# Reading the interface between a minibinder and a DUF7079 protein

The target is a DUF7079 domain-containing protein from Flavobacteriaceae: MKFDKMYDTLDIAKRKPIWVALSLFYLDTQLQKSDYLDIAFYAVLSPYTLMEIKEINRNEVFPVLYPNLTSIASEWDYFKEADLIKNIKKSLQKRNIIKKIELTITYYLYRGLLKYHWDNLDLAYRELLNNGHDDILKSLEQLKKRNTPFDFGDQLN

The starting design is a helical minibinder of 88 residues: ESEEEKLLKLFEKLIEMLDDDDVDEKEKAEAFMKFIKRVFEVMFGDEDYEEFKKFLDSSGGNLTVEELLAIFLKFIQEVKREKEEKEQ

The target site is helical and largely hydrophobic, built around I97, I98, I101, T104, I105 and Y108. Binder helix 1 runs along it from E4 to L18, helix 2 meets the end near target I97, and helix 4 covers target I105. Salt bridges join binder E66 to target R111 and binder K80 to target E102.

All structures and binding effects here come from computation, not measurement. Each design mutates the baseline, meaning the best design so far.

## 1. F11->Y

Relative to the baseline, F11->Y is predicted to strongly disfavor complex formation. Binder F11, in helix 1, rests against target I101, T104 and I105. With tyrosine, the binder cannot be placed reliably. The added hydroxyl may be costly to bury in this mostly nonpolar patch.

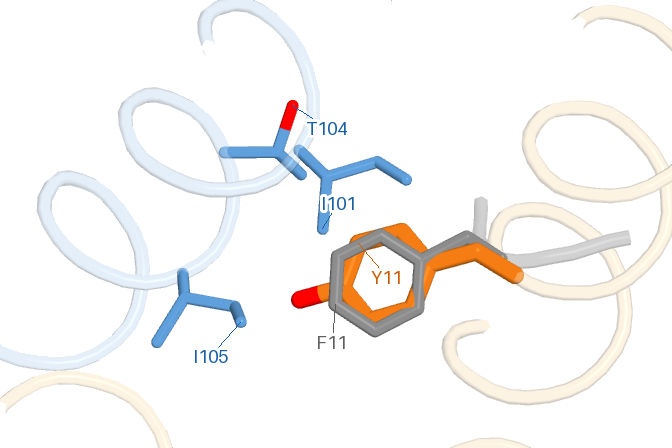
F11->Y beside target I101, T104 and I105, with the old side chain gray, the new one orange and target residues blue. These views use one predicted model apiece and draw its polar contacts as dashes; some don't hold up in repeat predictions, and the text doesn't count them.

## 2. L69->E

With L69->E, predicted binding goes down. This helix 4 position trades contact with target I105 for contact with L109 and a salt bridge to R111. The binder shifts, and its F11, M43 and F44 lose isoleucine contacts while E4 and L7 gain some. The new bridge apparently cannot repay the disturbed packing.

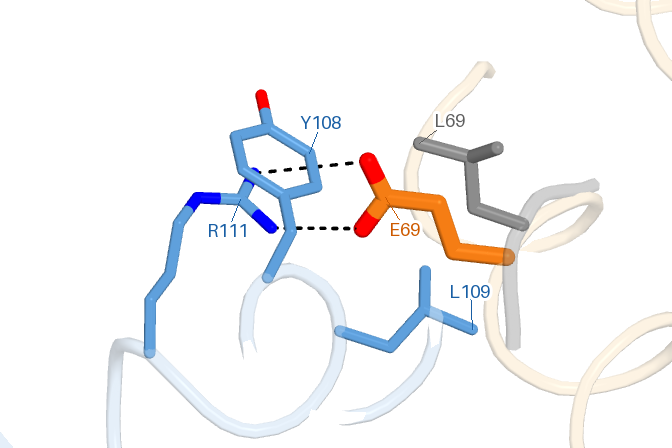
L69->E near target Y108, L109 and R111, with the old binder overlaid on the new pose.

## 3. M43->L

The M43->L design is computed to bind about as well as the baseline. In helix 2, methionine touches target I97 and I98, whereas leucine reaches only I97. The lost contact seems dispensable, but without a gain the baseline keeps M43.

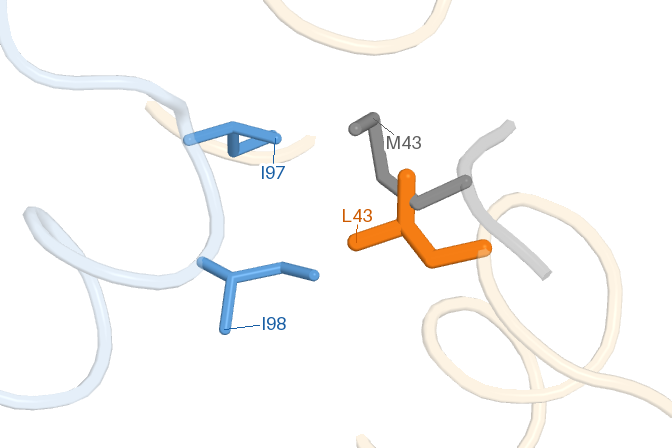
M43->L beside target I97 and I98.

## 4. E12->K

For E12->K, predicted affinity stays level. Neither side chain at this helix 1 position makes lasting contact with the target, which probably explains why reversing the charge matters so little.

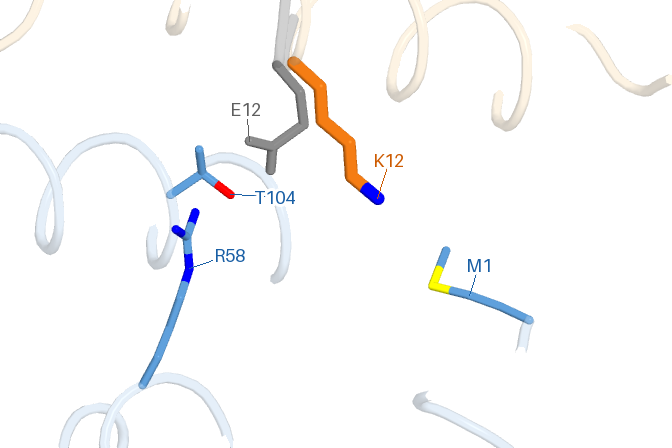
E12->K shown with target M1, R58 and T104.

## 5. E4->Y

E4->Y is expected to disfavor complex formation. Both residues lie against target I97 from the start of helix 1, while farther along, binder I15 loses target Y108. The ring may subtly reseat the helix, though the local contact offers no explanation.

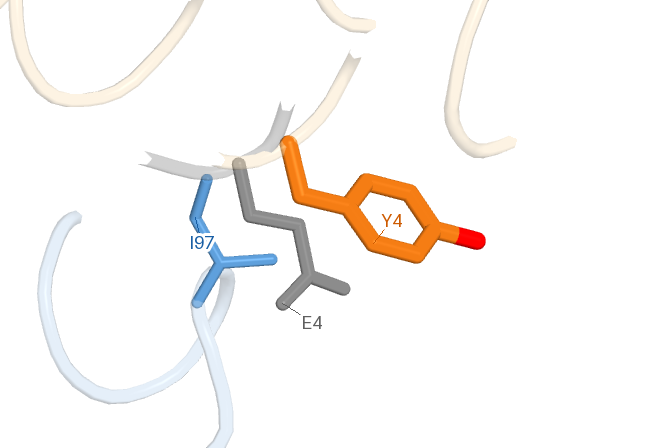
E4->Y beside target I97.

## 6. E66->D

With E66->D, modelled binding goes up, and this design becomes the baseline. The shorter acid in helix 4 keeps the salt bridge to target R111 and leans on L109 instead of Y108. Binder L73 gains target T106, while binder I15 loses target Y108. Aspartate may let helix 4 settle more snugly with the charge pair intact.

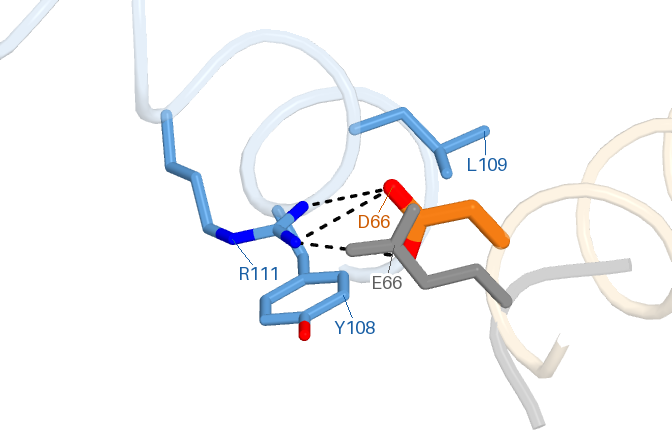
E66->D among target Y108, L109 and R111.

## 7. L69->M

Compared with the new baseline, L69->M has equivalent predicted binding. Methionine keeps leucine's contacts with target I105 and Y108 and adds L109. The backbone of binder L18 also hydrogen-bonds to target Y108, and binder F32 meets target I105. Extra contacts need not bring a gain, and L69 stays.

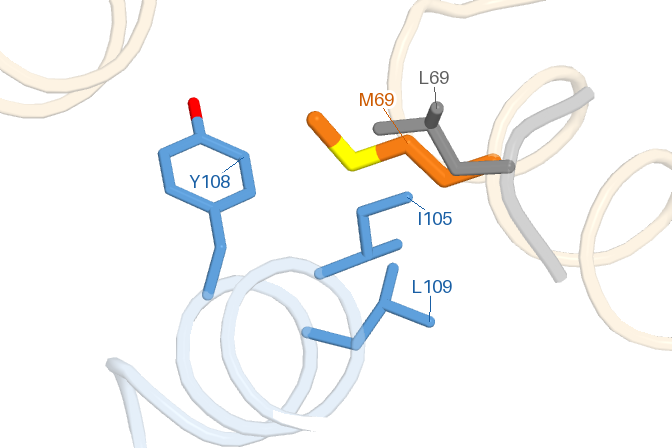
L69->M beside target I105, Y108 and L109.

## 8. L73->H

For L73->H, computed affinity falls sharply. Binder L73, in helix 4, nestles against target E102, I105 and T106, but the histidine design yields no trustworthy arrangement of the complex. A polar ring probably fits poorly where a branched hydrocarbon sits.

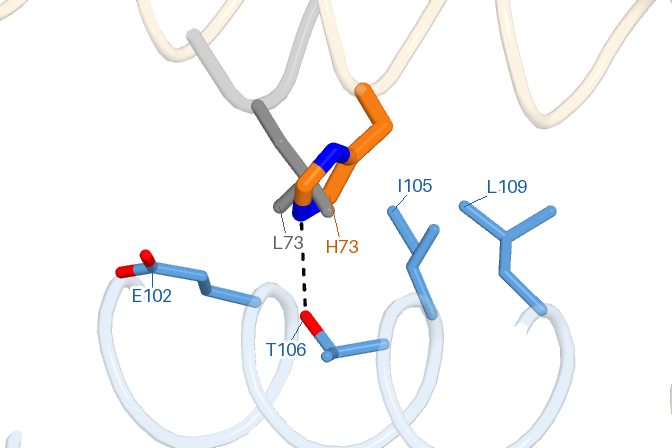
L73->H with target E102, I105, T106 and L109.

## 9. D66->N

Relative to the baseline, D66->N is predicted to heavily disfavor the complex. Asparagine only grazes target Y108, L109 and R111, the salt bridge disappears, and binder L73 loses target T106. Because the amide is nearly the same size as aspartate, the result points to the negative charge as the important feature.

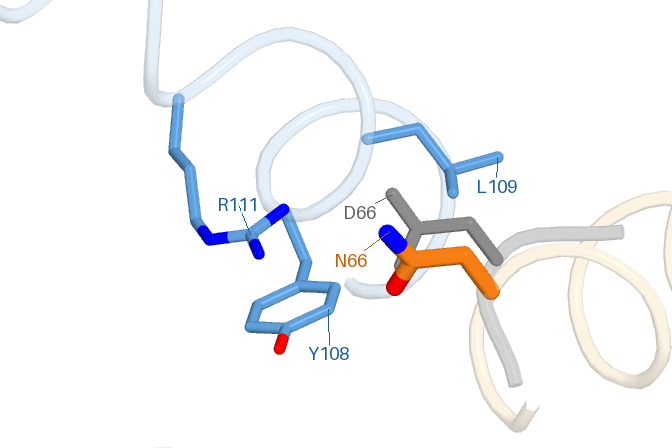
D66->N with target Y108, L109 and R111.

## 10. D66->K

With D66->K, expected binding goes far down. Lysine still touches target L109 but brings a positive charge close to R111, presumably turning attraction into repulsion. Binder L73 loses target T106 and binder I76 loses target E102. A new hydrogen bond from binder Q77 to target E102 does not appear to compensate.

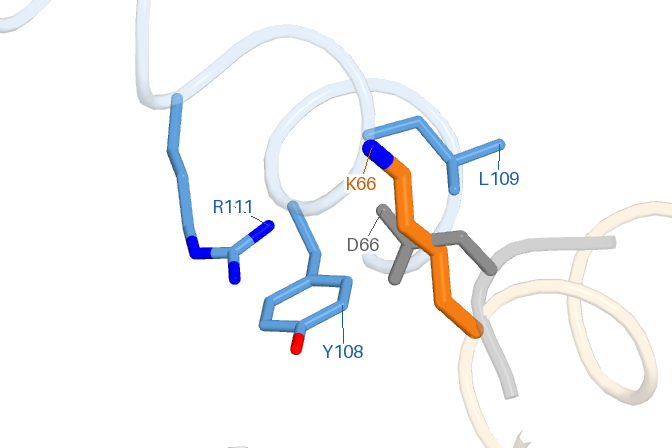
D66->K near target Y108, L109 and R111.

## 11. L73->M

The L73->M design is predicted to bind worse than the baseline. Methionine retains target E102 and I105 but misses T106, and binder I76 loses target E102. Hydrophobicity alone seems insufficient here, and leucine's branched shape probably matters.

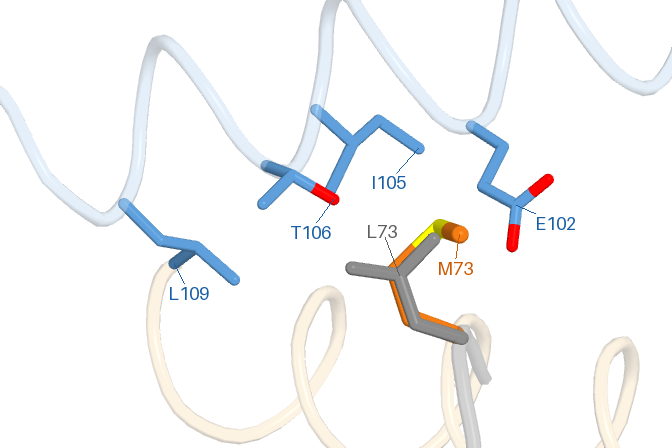
L73->M among target E102, I105, T106 and L109.

## 12. F72->Y

For F72->Y, modelled affinity drops steeply. Either ring, projecting from helix 4, contacts target I105. Binder L69 even gains target L109, and the backbone of binder L18 hydrogen-bonds to target Y108. These contacts do not explain the drop, but burying a hydroxyl is a plausible cost, as at binder position 11.

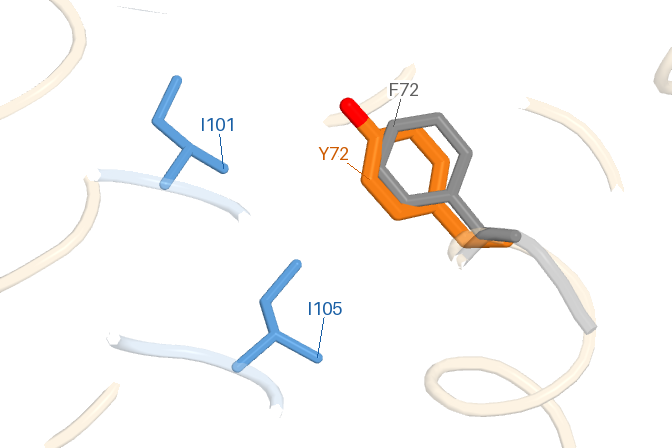
F72->Y beside target I101 and I105.

## 13. L73->Y

L73->Y is computed to make complex formation much less favorable. Tyrosine leaves target E102, I105 and T106 for L109, which binder L69 now also touches. Binder F44, D66 and I76 lose their packing against target I98, L109 and E102, respectively. The ring seems too bulky for leucine's place.

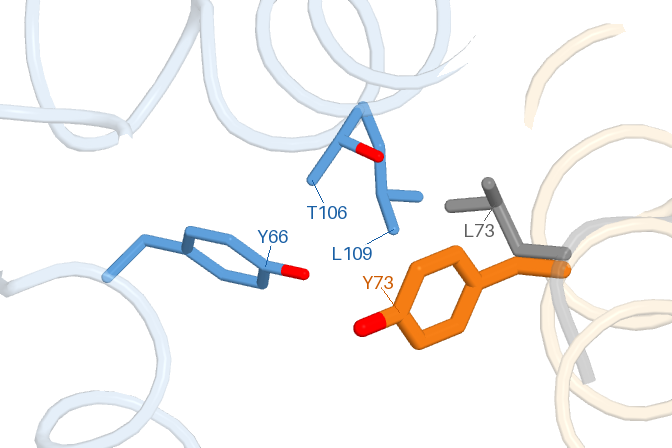
L73->Y with target Y66, T106 and L109, the old binder superimposed on the new pose.

## 14. L18->F

With L18->F, predicted binding declines. Both side chains meet target Y108 from helix 1, but other contacts reshuffle. Binder I15 trades target T104 for Y108, binder V39 and L69 gain contacts, and binder L7 and L73 lose target I97 and T106, respectively. The larger ring may unsettle the wider fit.

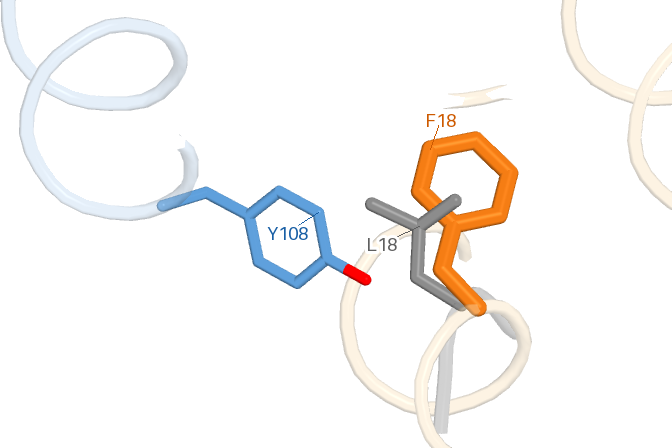
L18->F beside target Y108.

## 15. I76->L

Set against the baseline, I76->L has comparable computed binding. This helix 4 side chain switches from target E102 to I98. The contacts may be of similar value, and the baseline keeps isoleucine.

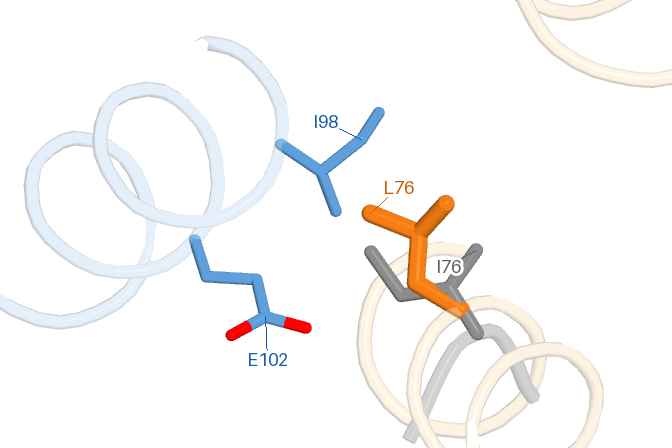
I76->L with target I98 and E102.

## 16. M43->R

For M43->R, expected affinity holds steady. Arginine gives up target I97 but keeps I98, perhaps using its hydrocarbon stem while its charge stays in water. Together with M43->L, this suggests a tolerant position. The mutation is not carried forward.

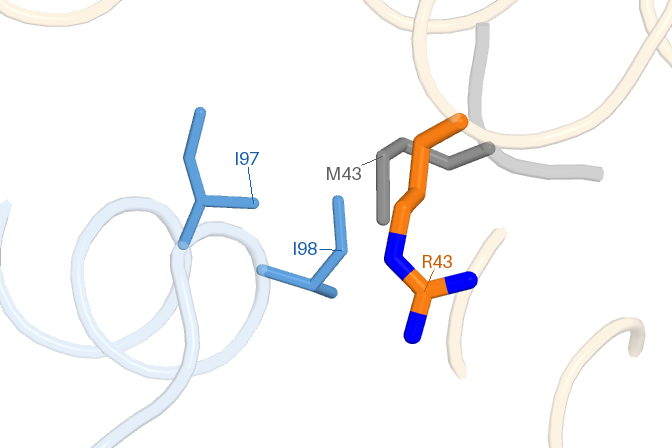
M43->R beside target I97 and I98.

## 17. I15->M

Relative to the baseline, I15->M is predicted to favor complex formation. In helix 1, isoleucine touches target T104, while methionine reaches both T104 and Y108. Its longer, flexible chain probably helps by recovering the contact with the aromatic ring that was lost with E66->D. This design becomes the baseline.

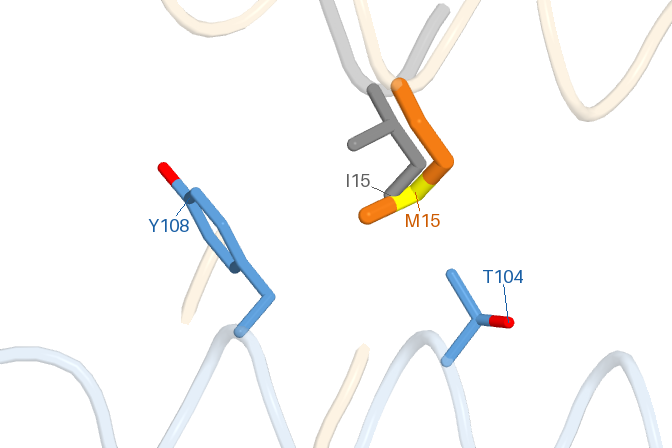
I15->M with target T104 and Y108.

## 18. A70->V

With A70->V, modelled binding stays put. Alanine in helix 4 only brushes target L109, and valine makes fuller contact. That extra packing appears to add little, so A70 remains.

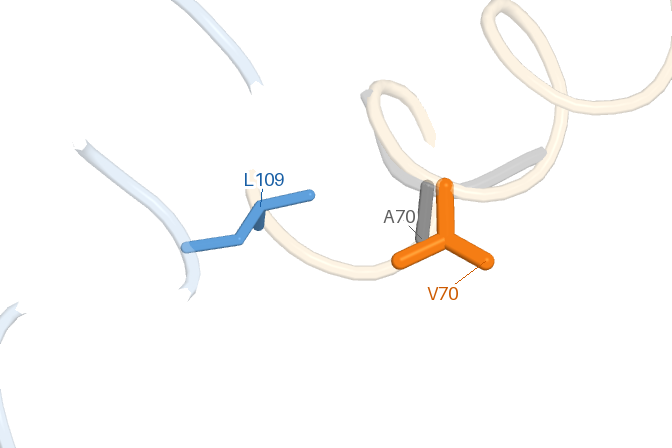
A70->V beside target L109.

## What the predictions favor

The best design overall is design 17, which carries E66->D and I15->M. It is predicted to bind far better than the start, with a confidently modelled interface.

Its sequence is: ESEEEKLLKLFEKLMEMLDDDDVDEKEKAEAFMKFIKRVFEVMFGDEDYEEFKKFLDSSGGNLTVDELLAIFLKFIQEVKREKEEKEQ

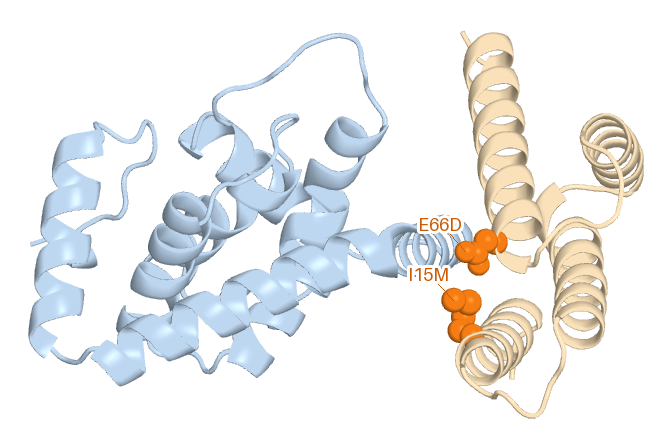
The whole final complex, with the target pale blue, the binder pale orange and side chains that differ from the start as orange spheres.

The predictions favor a closely fitted nonpolar surface around target I105, supplied by binder F11, L69, F72 and L73. Phenylalanine is strongly preferred to tyrosine at 11 and 72. Position 73 prefers leucine to methionine, and especially to histidine or tyrosine, while position 69 accepts leucine or methionine but fares worse with glutamate.

Opposite target R111, they favor a negative charge at binder position 66, with aspartate ahead of glutamate. Around target T104 and Y108, they favor flexible methionine at binder position 15 and leucine over phenylalanine at 18. Binder positions 12, 43, 70 and 76 tolerate the mutations tried. The salt bridge from binder K80 to target E102 is present in both the starting and final designs, though its contribution is untested.

For predicted affinity, the changes to avoid are polar groups in the hydrophobic center, aromatic bulk at binder positions 4, 18 and 73, and a neutral or positive replacement for the acid facing target R111.